Student: The target is a bacterial DUF2442 domain-containing protein.

Target sequence: MGILALSADERVRDVRVSEDTLMVDLMDGRTISVPLVWYPRLFGGTAKQRSNWKVCAAGYGIHWPDLDEDLSTEGLLRGAPAPARSARRLTIRSRQRRKAR

Starting antibody Fv: VH: QVQLVQSGAEVKKPGSSVKVSCKASGGTFSYRFLSWVRQAPGQGLEYLGWIFINEGWTKYNEKFKGRVTITADKSTSTAYMELSSLRSEDTAVYYCARPGSSSDGDDNPFRYWGQGTMVTVSS VL: DVVMTQSPLSLPVTLGQPASISCRSSQSLLLGNGNSALYWFQQRPGQSPRRLIYKASNRASGVPDRFSGSGSGTDFTLKISRVEAEDVGVYYCMQDWDFPPTFGQGTKLEIK

This is the structural model for those sequences.
Amino acid sequence: MGILALSADERVRDVRVSEDTLMVDLMDGRTISVPLVWYPRLFGGTAKQRSNWKVCAAGYGIHWPDLDEDLSTEGLLRGAPAPARSARRLTIRSRQRRKAR
Amino acid sequence: QVQLVQSGAEVKKPGSSVKVSCKASGGTFSYRFLSWVRQAPGQGLEYLGWIFINEGWTKYNEKFKGRVTITADKSTSTAYMELSSLRSEDTAVYYCARPGSSSDGDDNPFRYWGQGTMVTVSS
Amino acid sequence: DVVMTQSPLSLPVTLGQPASISCRSSQSLLLGNGNSALYWFQQRPGQSPRRLIYKASNRASGVPDRFSGSGSGTDFTLKISRVEAEDVGVYYCMQDWDFPPTFGQGTKLEIK
Repeated sequence: MGILALSADERVRDVRVSEDTLMVDLMDGRTISVPLVWYPRLFGGTAKQRSNWKVCAAGYGIHWPDLDEDLSTEGLLRGAPAPARSARRLTIRSRQRRKAR
Repeated sequence: QVQLVQSGAEVKKPGSSVKVSCKASGGTFSYRFLSWVRQAPGQGLEYLGWIFINEGWTKYNEKFKGRVTITADKSTSTAYMELSSLRSEDTAVYYCARPGSSSDGDDNPFRYWGQGTMVTVSS
Repeated sequence: DVVMTQSPLSLPVTLGQPASISCRSSQSLLLGNGNSALYWFQQRPGQSPRRLIYKASNRASGVPDRFSGSGSGTDFTLKISRVEAEDVGVYYCMQDWDFPPTFGQGTKLEIK
């Protein structure tokens, strides 16, 4: 199993979520890395909730059932973050979470 | 829990258009994929396309050659499927469907189905 | 498109007997995590389809134990250990590995 893609294929191959970073591997061998804080529901979740992701929409989507959040590979490639209101609320919550740890 | 309620049956003439609605209640509507699937009488299931509601991205089955348009209105939690240039072969029950939103591990892309909307195309 | 082929298309079964439905895909449905993007749906007469099995082998919530799924990659099977009257309907396999998602032709299960 190697990645021998001669053209774009934006379907999800794998997803990794750290404390501050979402990384998405595509079927064509590209990896998209974005700040987790762009996605307030992911950022506000636990490590277990973040790791419980599922591919959806025939490979063009990622679903987190515990957090009721979907992302599209189109949005990831275009740099489409969550709405500003959600991002502002998340910033407040992330400071609270870091202090509580 | 998610419920998907579709608009009522329609009778259309060839060459016209139909627009079917799918109103969602329960769960999150934005940041979700929602799909449309149809079933001709006595036939199997055929996928039309999806919309990613938050940004309005769509992907359509090429078999419909640009006759399908899927939209959504976040303010009313309603998705729409419009099929233009209707043919008698488009007579079918049209369903909206979406994936689950529960943490119980039910990983089905069509966890919830609307009740279906019969569209009859006849001269 | 990924072609999904079901066998048999018509399945008359004596009440209480087992039933088995085959589904084959034209290409592998394996995901990066080892699961297969293969799903089974049941459609009773006059109803919308309903989920039955996800990721080839997992029963959805509320589905009786008599239903089981197996297989990986390209070859999949749905089994009903003891057919009951309420099992009458059409069964579909579906892949969600590549766009568009595609369904098998359906297997009509009837009590003979």

All structures and outcomes here are computed predictions, and none has been tested by experiment.

Numbering sequentially along each chain, how does VL D98E fare?

Tutor: It ranks far worse than the starting design, which remains our template. VL D98, in CDR-L3, lies against target R11 and forms a salt bridge with it. With glutamate, the antibody cannot be placed reliably on the target. The charge is unchanged, so a negative charge alone does not appear sufficient here.

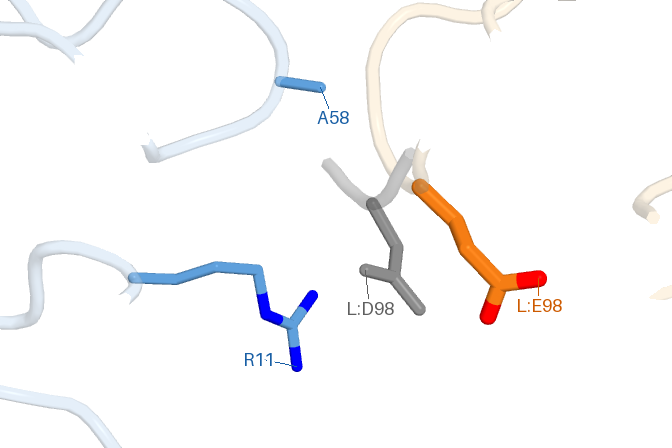
VL D98E beside target R11 and A58, with the old side chain gray, the new one orange and target residues blue. These views use one predicted model apiece and draw its polar contacts as dashes; a bond that most other predictions lack is treated as absent in the text.

Student: What about VH G27V, VH R32N and VL D96Y together?

Tutor: That variant ranks far worse and has no dependable pose. In the template's CDR-H1, VH G27 grazes target D68, while VH R32 forms salt bridges with target D68 and D70. In CDR-L3, VL D96 hydrogen-bonds to the backbone of target A58. Losing either charged side chain could matter, but the effects cannot be separated.

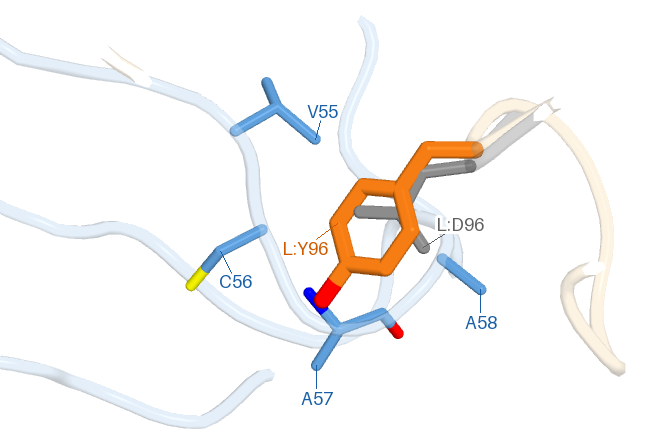
VL D96Y laid onto the template's pose, near target V55, C56, A57 and A58.

Student: And VH K59V with VH R98S and VL D96K?

Tutor: Far worse again, with no trustworthy placement. In the template, VH K59 of CDR-H2 rests on target Y60, and VH R98 of CDR-H3 brushes target D68. Lysine at VL 96 cannot accept a backbone hydrogen bond as aspartate can, which is one possible cause among several.

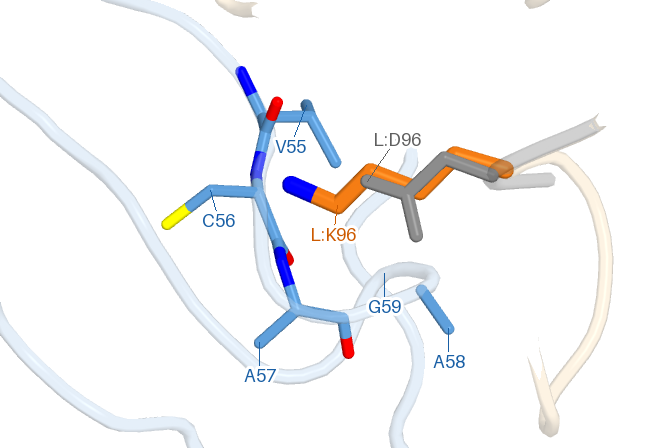
VL D96K superimposed on the template's pose, with target V55 through G59.

Student: How does VH K59L do alone?

Tutor: It ranks worse. Leucine still rests on target Y60, and contacts even appear elsewhere: VH W57 with target S72 and G75, and VL W97 with target M27. These contacts do not explain the drop.

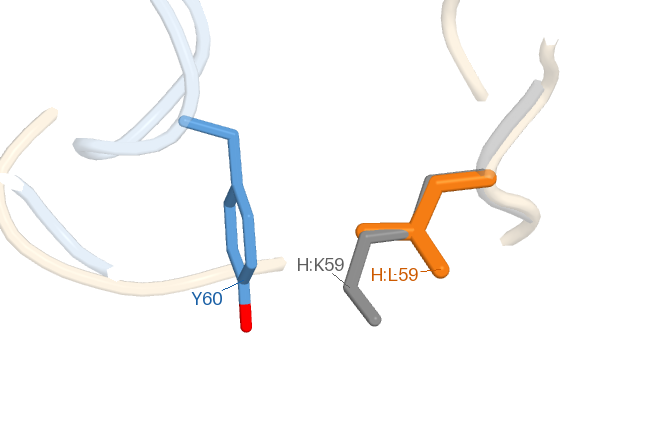
VH K59L next to target Y60.

Student: What happens with VH K59F?

Tutor: The variant ranks far worse. One might expect phenylalanine to stack on target Y60, but no convincing complex emerges. Taken with the leucine result, this suggests that lysine's flexibility or charged tip suits the spot better than a purely hydrophobic group.

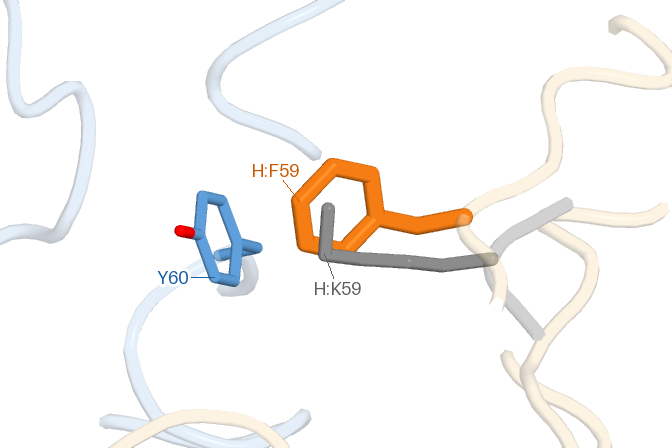
VH K59F next to target Y60.

Student: What does VL P101A do?

Tutor: The ranking hardly moves, so the template stays. The CDR-L3 proline sits against target A58, which alanine only skims. Meanwhile VH W50 gains a hydrogen bond to the backbone of target A57, VH W57 meets target G75, and VL F99 meets target Y60. Those gains may offset the lost packing.

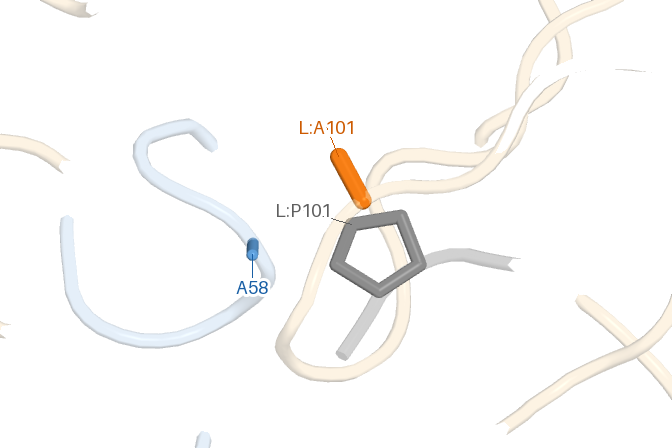
VL P101A beside target A58.

Student: And VL D98Y?

Tutor: This ranks better and becomes the template. Tyrosine gives up the salt bridge but still lies against target R11. VL W97 gains packing with target M27 and V55, and VH W57 with target G75. Aromatic rings pair well with arginine's flat, charged end, so tyrosine may offer another way to hold that residue.

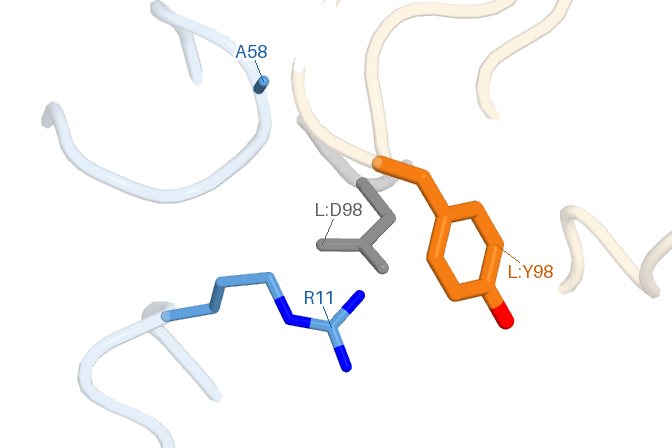
VL D98Y with target R11 and A58.

Student: Next door, what comes of VL W97L?

Tutor: It ranks far worse. VL W97 hydrogen-bonds through its backbone to target R11 and nestles against target R11, M27, V55 and G59. The leucine variant has no reliable pose to inspect, but its shape may fit this patch poorly.

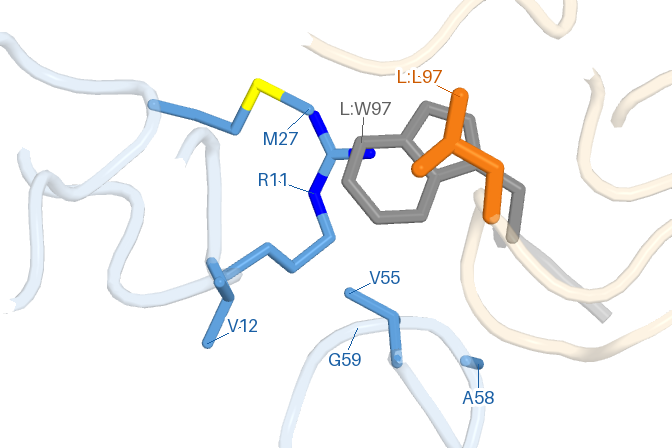
VL W97L among target R11, M27, V55 and G59.

Student: How about VH R32E?

Tutor: Reversing that charge ranks far worse. Arginine forms salt bridges with target D68 and D70 and a hydrogen bond with target H63, whereas glutamate merely grazes target D70. Hydrogen bonds from VH T28 to target D68 and from the VH G100 backbone to target H63 also disappear. Repulsion from the acidic patch is the likely reason.

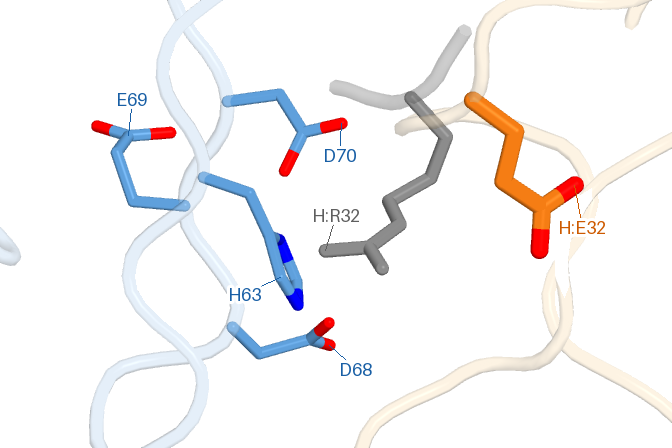
VH R32E facing target H63, D68, E69 and D70.

Student: Where does VH F33K land?

Tutor: It ranks far worse, and its placement is uncertain. This CDR-H1 phenylalanine covers target C56, A57, G61, D70 and S72, with a backbone hydrogen bond to target D70. Even with that aspartate nearby, burying lysine's charge may be too costly.

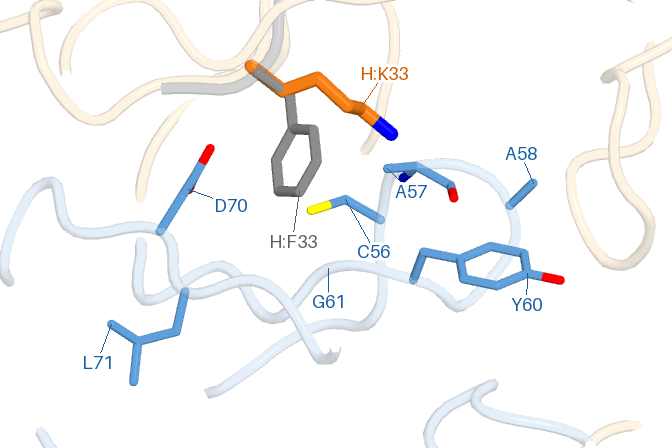
VH F33K overlaid on the template's pose, near target C56, A57, G61 and D70.

Student: What about VL P101M?

Tutor: It ranks far better and joins VL Y98 in the template. Proline contacts target A58, while methionine reaches target A57. VH W50 now meets target A58, VH W57 meets target Y60, and VH E55 hydrogen-bonds to target S72. In exchange, VH Y31 leaves target P83, and VH W57 leaves target G75 and R78. Since alanine makes little difference, the benefit probably comes from methionine's flexible, nonpolar reach more than from removing proline.

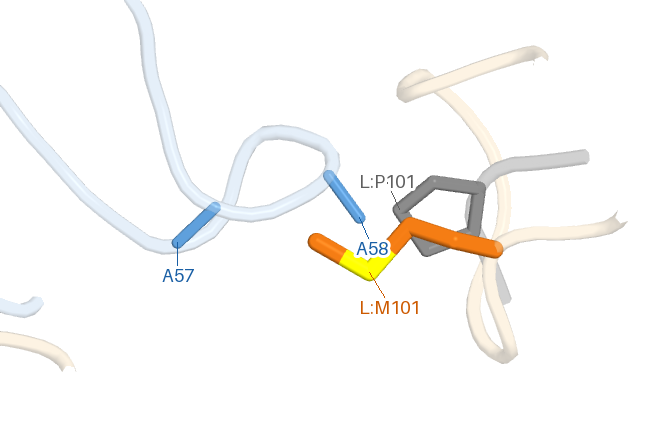
VL P101M beside target A57 and A58.

Student: How does VL W97L fare on this template?

Tutor: Here too it ranks far worse. Leucine only brushes target R11, A58 and G59, losing tryptophan's packing and the backbone hydrogen bond. The newly gained contacts of VH W50, VH E55 and VH W57 also go, although others form. The edit seems to shift the fit across both chains.

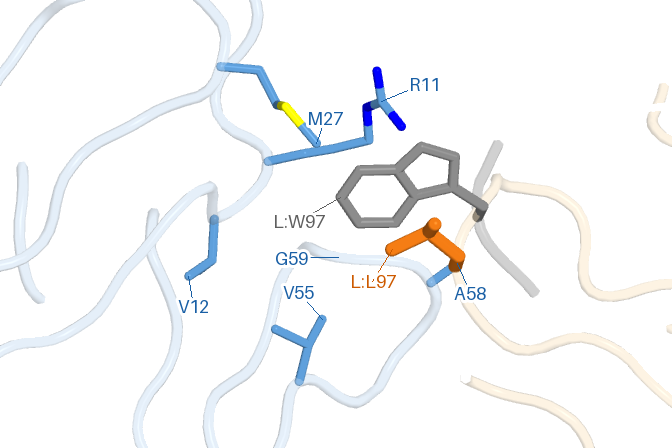
VL W97L with target R11, M27, V55, A58 and G59.

Student: And VH S102T?

Tutor: It ranks about level and is not carried forward. In CDR-H3, serine touches target P65 and hydrogen-bonds to its backbone. Threonine keeps that, adding hydrogen bonds to target D68 and packing against target D66 and D68. Elsewhere, VL L31 replaces VL W97 against target V55. Extra contacts need not mean stronger predicted binding.

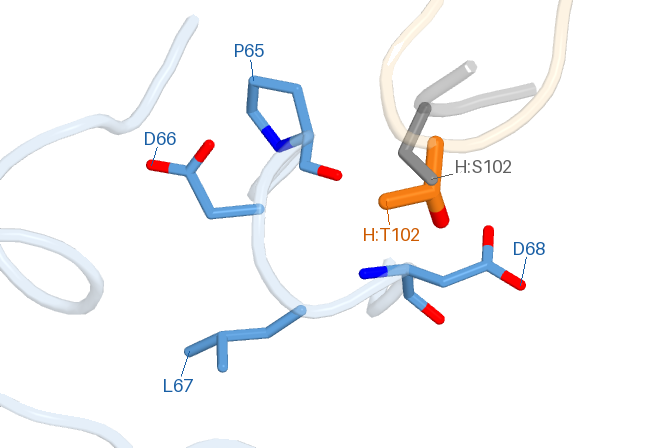
VH S102T along target P65 through D68.

Student: What of VH F33L, VH W57V and VL Y98D combined?

Tutor: Together they rank better, and all enter the template. VH L33 lacks phenylalanine's packing on target A57 and G61, but its backbone hydrogen-bonds to target D70. In CDR-H2, VH V57 keeps contact with target E74 while giving up target Y60 and S72. The restored VL D98 forms a salt bridge with target R11 and a hydrogen bond with target Y60.

Nearby, VH Y31 settles against target R41 and E69 and pairs backbone to backbone with target D70. VH W50 loses target A58, and VL W97 loses target M27 and V55. Smaller side chains may let CDR-H1 sit closer to the target strand, but no single edit can take the credit.

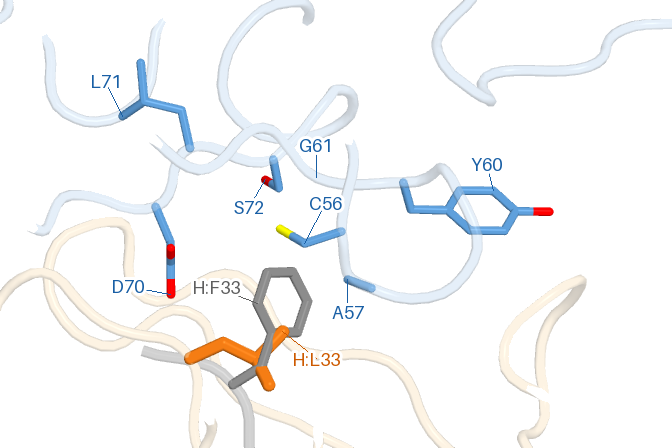
VH F33L near target A57, G61, D70 and S72.

Student: What does VH E55T do?

Tutor: That edit ranks far worse. The CDR-H2 glutamate lies against target L71, S72 and A80, hydrogen-bonding to the serine's backbone and side chain. Threonine scarcely reaches target L71 and A80 and is probably too short to keep those bonds. A new hydrogen bond from VH N54 to target E69 does not appear to compensate.

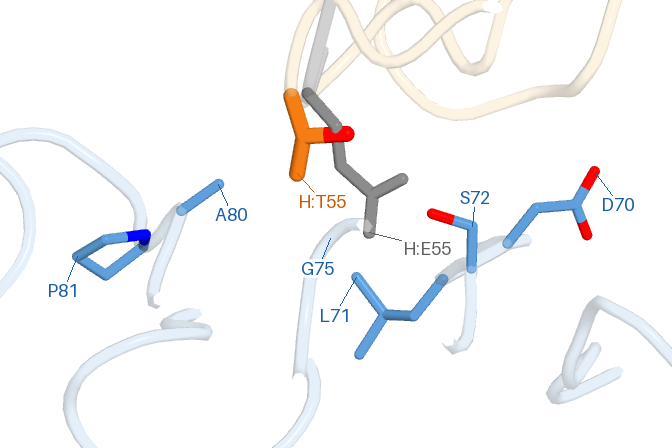
VH E55T beside target L71, S72 and A80.

Student: How about VH G100Y?

Tutor: It ranks worse. This CDR-H3 glycine lightly touches target H63, and tyrosine finds no lasting partner. VH S101 gains a hydrogen bond to target D68, but VH R32 loses its salt bridge there, and VH S102 loses its bond to the backbone of target P65. The added bulk may displace the loop.

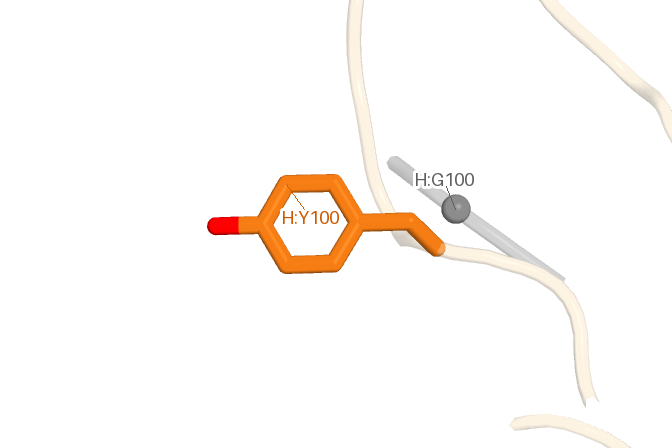
VH G100Y, with no target residue near enough to draw.

Student: And VL W97V?

Tutor: The ranking is essentially unchanged, and the template keeps tryptophan. Valine loses the packing against target R11 but preserves the backbone hydrogen bond, which leucine does not. That bond may matter more than the ring. The templates differ, though: here tryptophan already lacks its contacts with target M27 and V55.

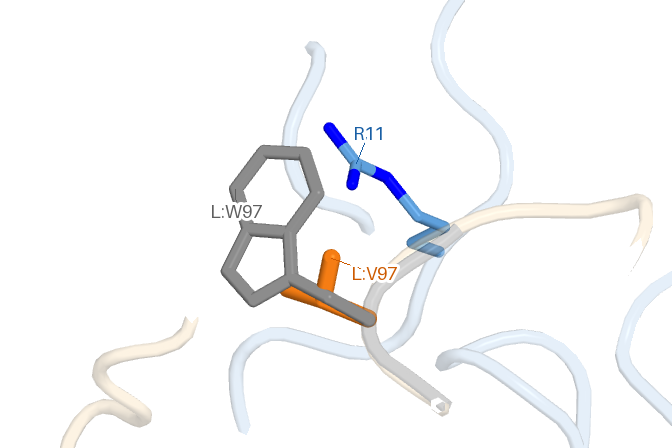
VL W97V beside target R11.

Student: What happens with VH F52W, VH S101H and VL D98M?

Tutor: The combination ranks far worse. In CDR-H2, VH W52 covers the same residues as phenylalanine: target A57, G61, D70, L71 and S72. VH H101 hydrogen-bonds to target D68, which serine only grazes. VL M98 loses aspartate's links to target R11 and Y60 and just brushes target A58. VH Y31 also loses its backbone pairing with target D70. These losses could explain the result, but no edit is isolated.

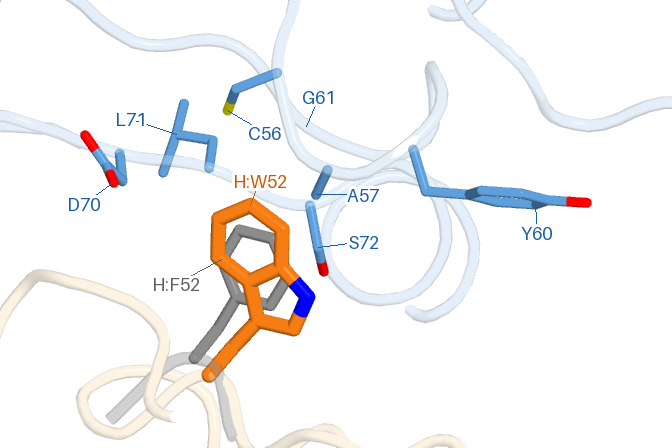
VH F52W against target A57, G61, D70, L71 and S72.

Student: Which design ranks best overall?

Tutor: The one carrying VH F33L, VH W57V and VL P101M, with VL 98 back at its starting aspartate. It ranks far better than the start, and its interface is predicted with confidence.

Its sequence: VH: QVQLVQSGAEVKKPGSSVKVSCKASGGTFSYRLLSWVRQAPGQGLEYLGWIFINEGVTKYNEKFKGRVTITADKSTSTAYMELSSLRSEDTAVYYCARPGSSSDGDDNPFRYWGQGTMVTVSS VL: DVVMTQSPLSLPVTLGQPASISCRSSQSLLLGNGNSALYWFQQRPGQSPRRLIYKASNRASGVPDRFSGSGSGTDFTLKISRVEAEDVGVYYCMQDWDFPMTFGQGTKLEIK

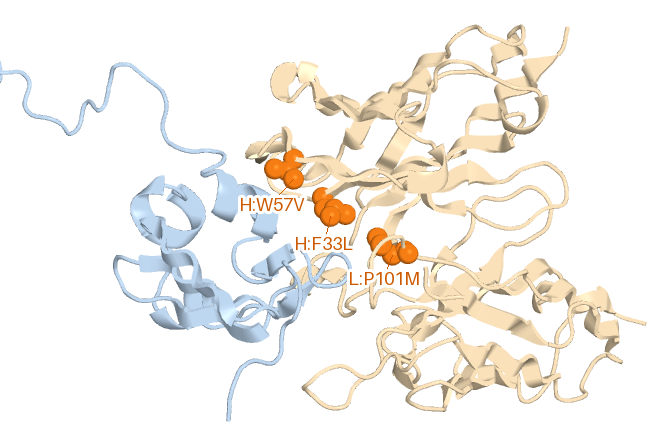
The whole final complex, with the target pale blue, the binder pale orange and side chains that differ from the start as orange spheres.

Student: So what does this target want from a binder?

Tutor: The predictions favor arginine at VH 32 against target D68 and D70, with the backbones of VH Y31 and VH L33 bonding to target D70. They also favor glutamate at VH 55 reaching target S72, lysine at VH 59 on target Y60, and a long, nonpolar methionine at VL 101 against target A57. VH W50 and VH F52 supply aromatic packing, while the smaller VH L33 and VH V57 are supported only as part of a combination.

Around target R11, the predictions favor aspartate or tyrosine at VL 98, and a residue at VL 97 that keeps the backbone hydrogen bond: tryptophan or, in the final template, valine. They argue against glutamate at VH 32 or VL 98, lysine at VH 33, threonine at VH 55, leucine or phenylalanine at VH 59, tyrosine at VH 100, and leucine at VL 97.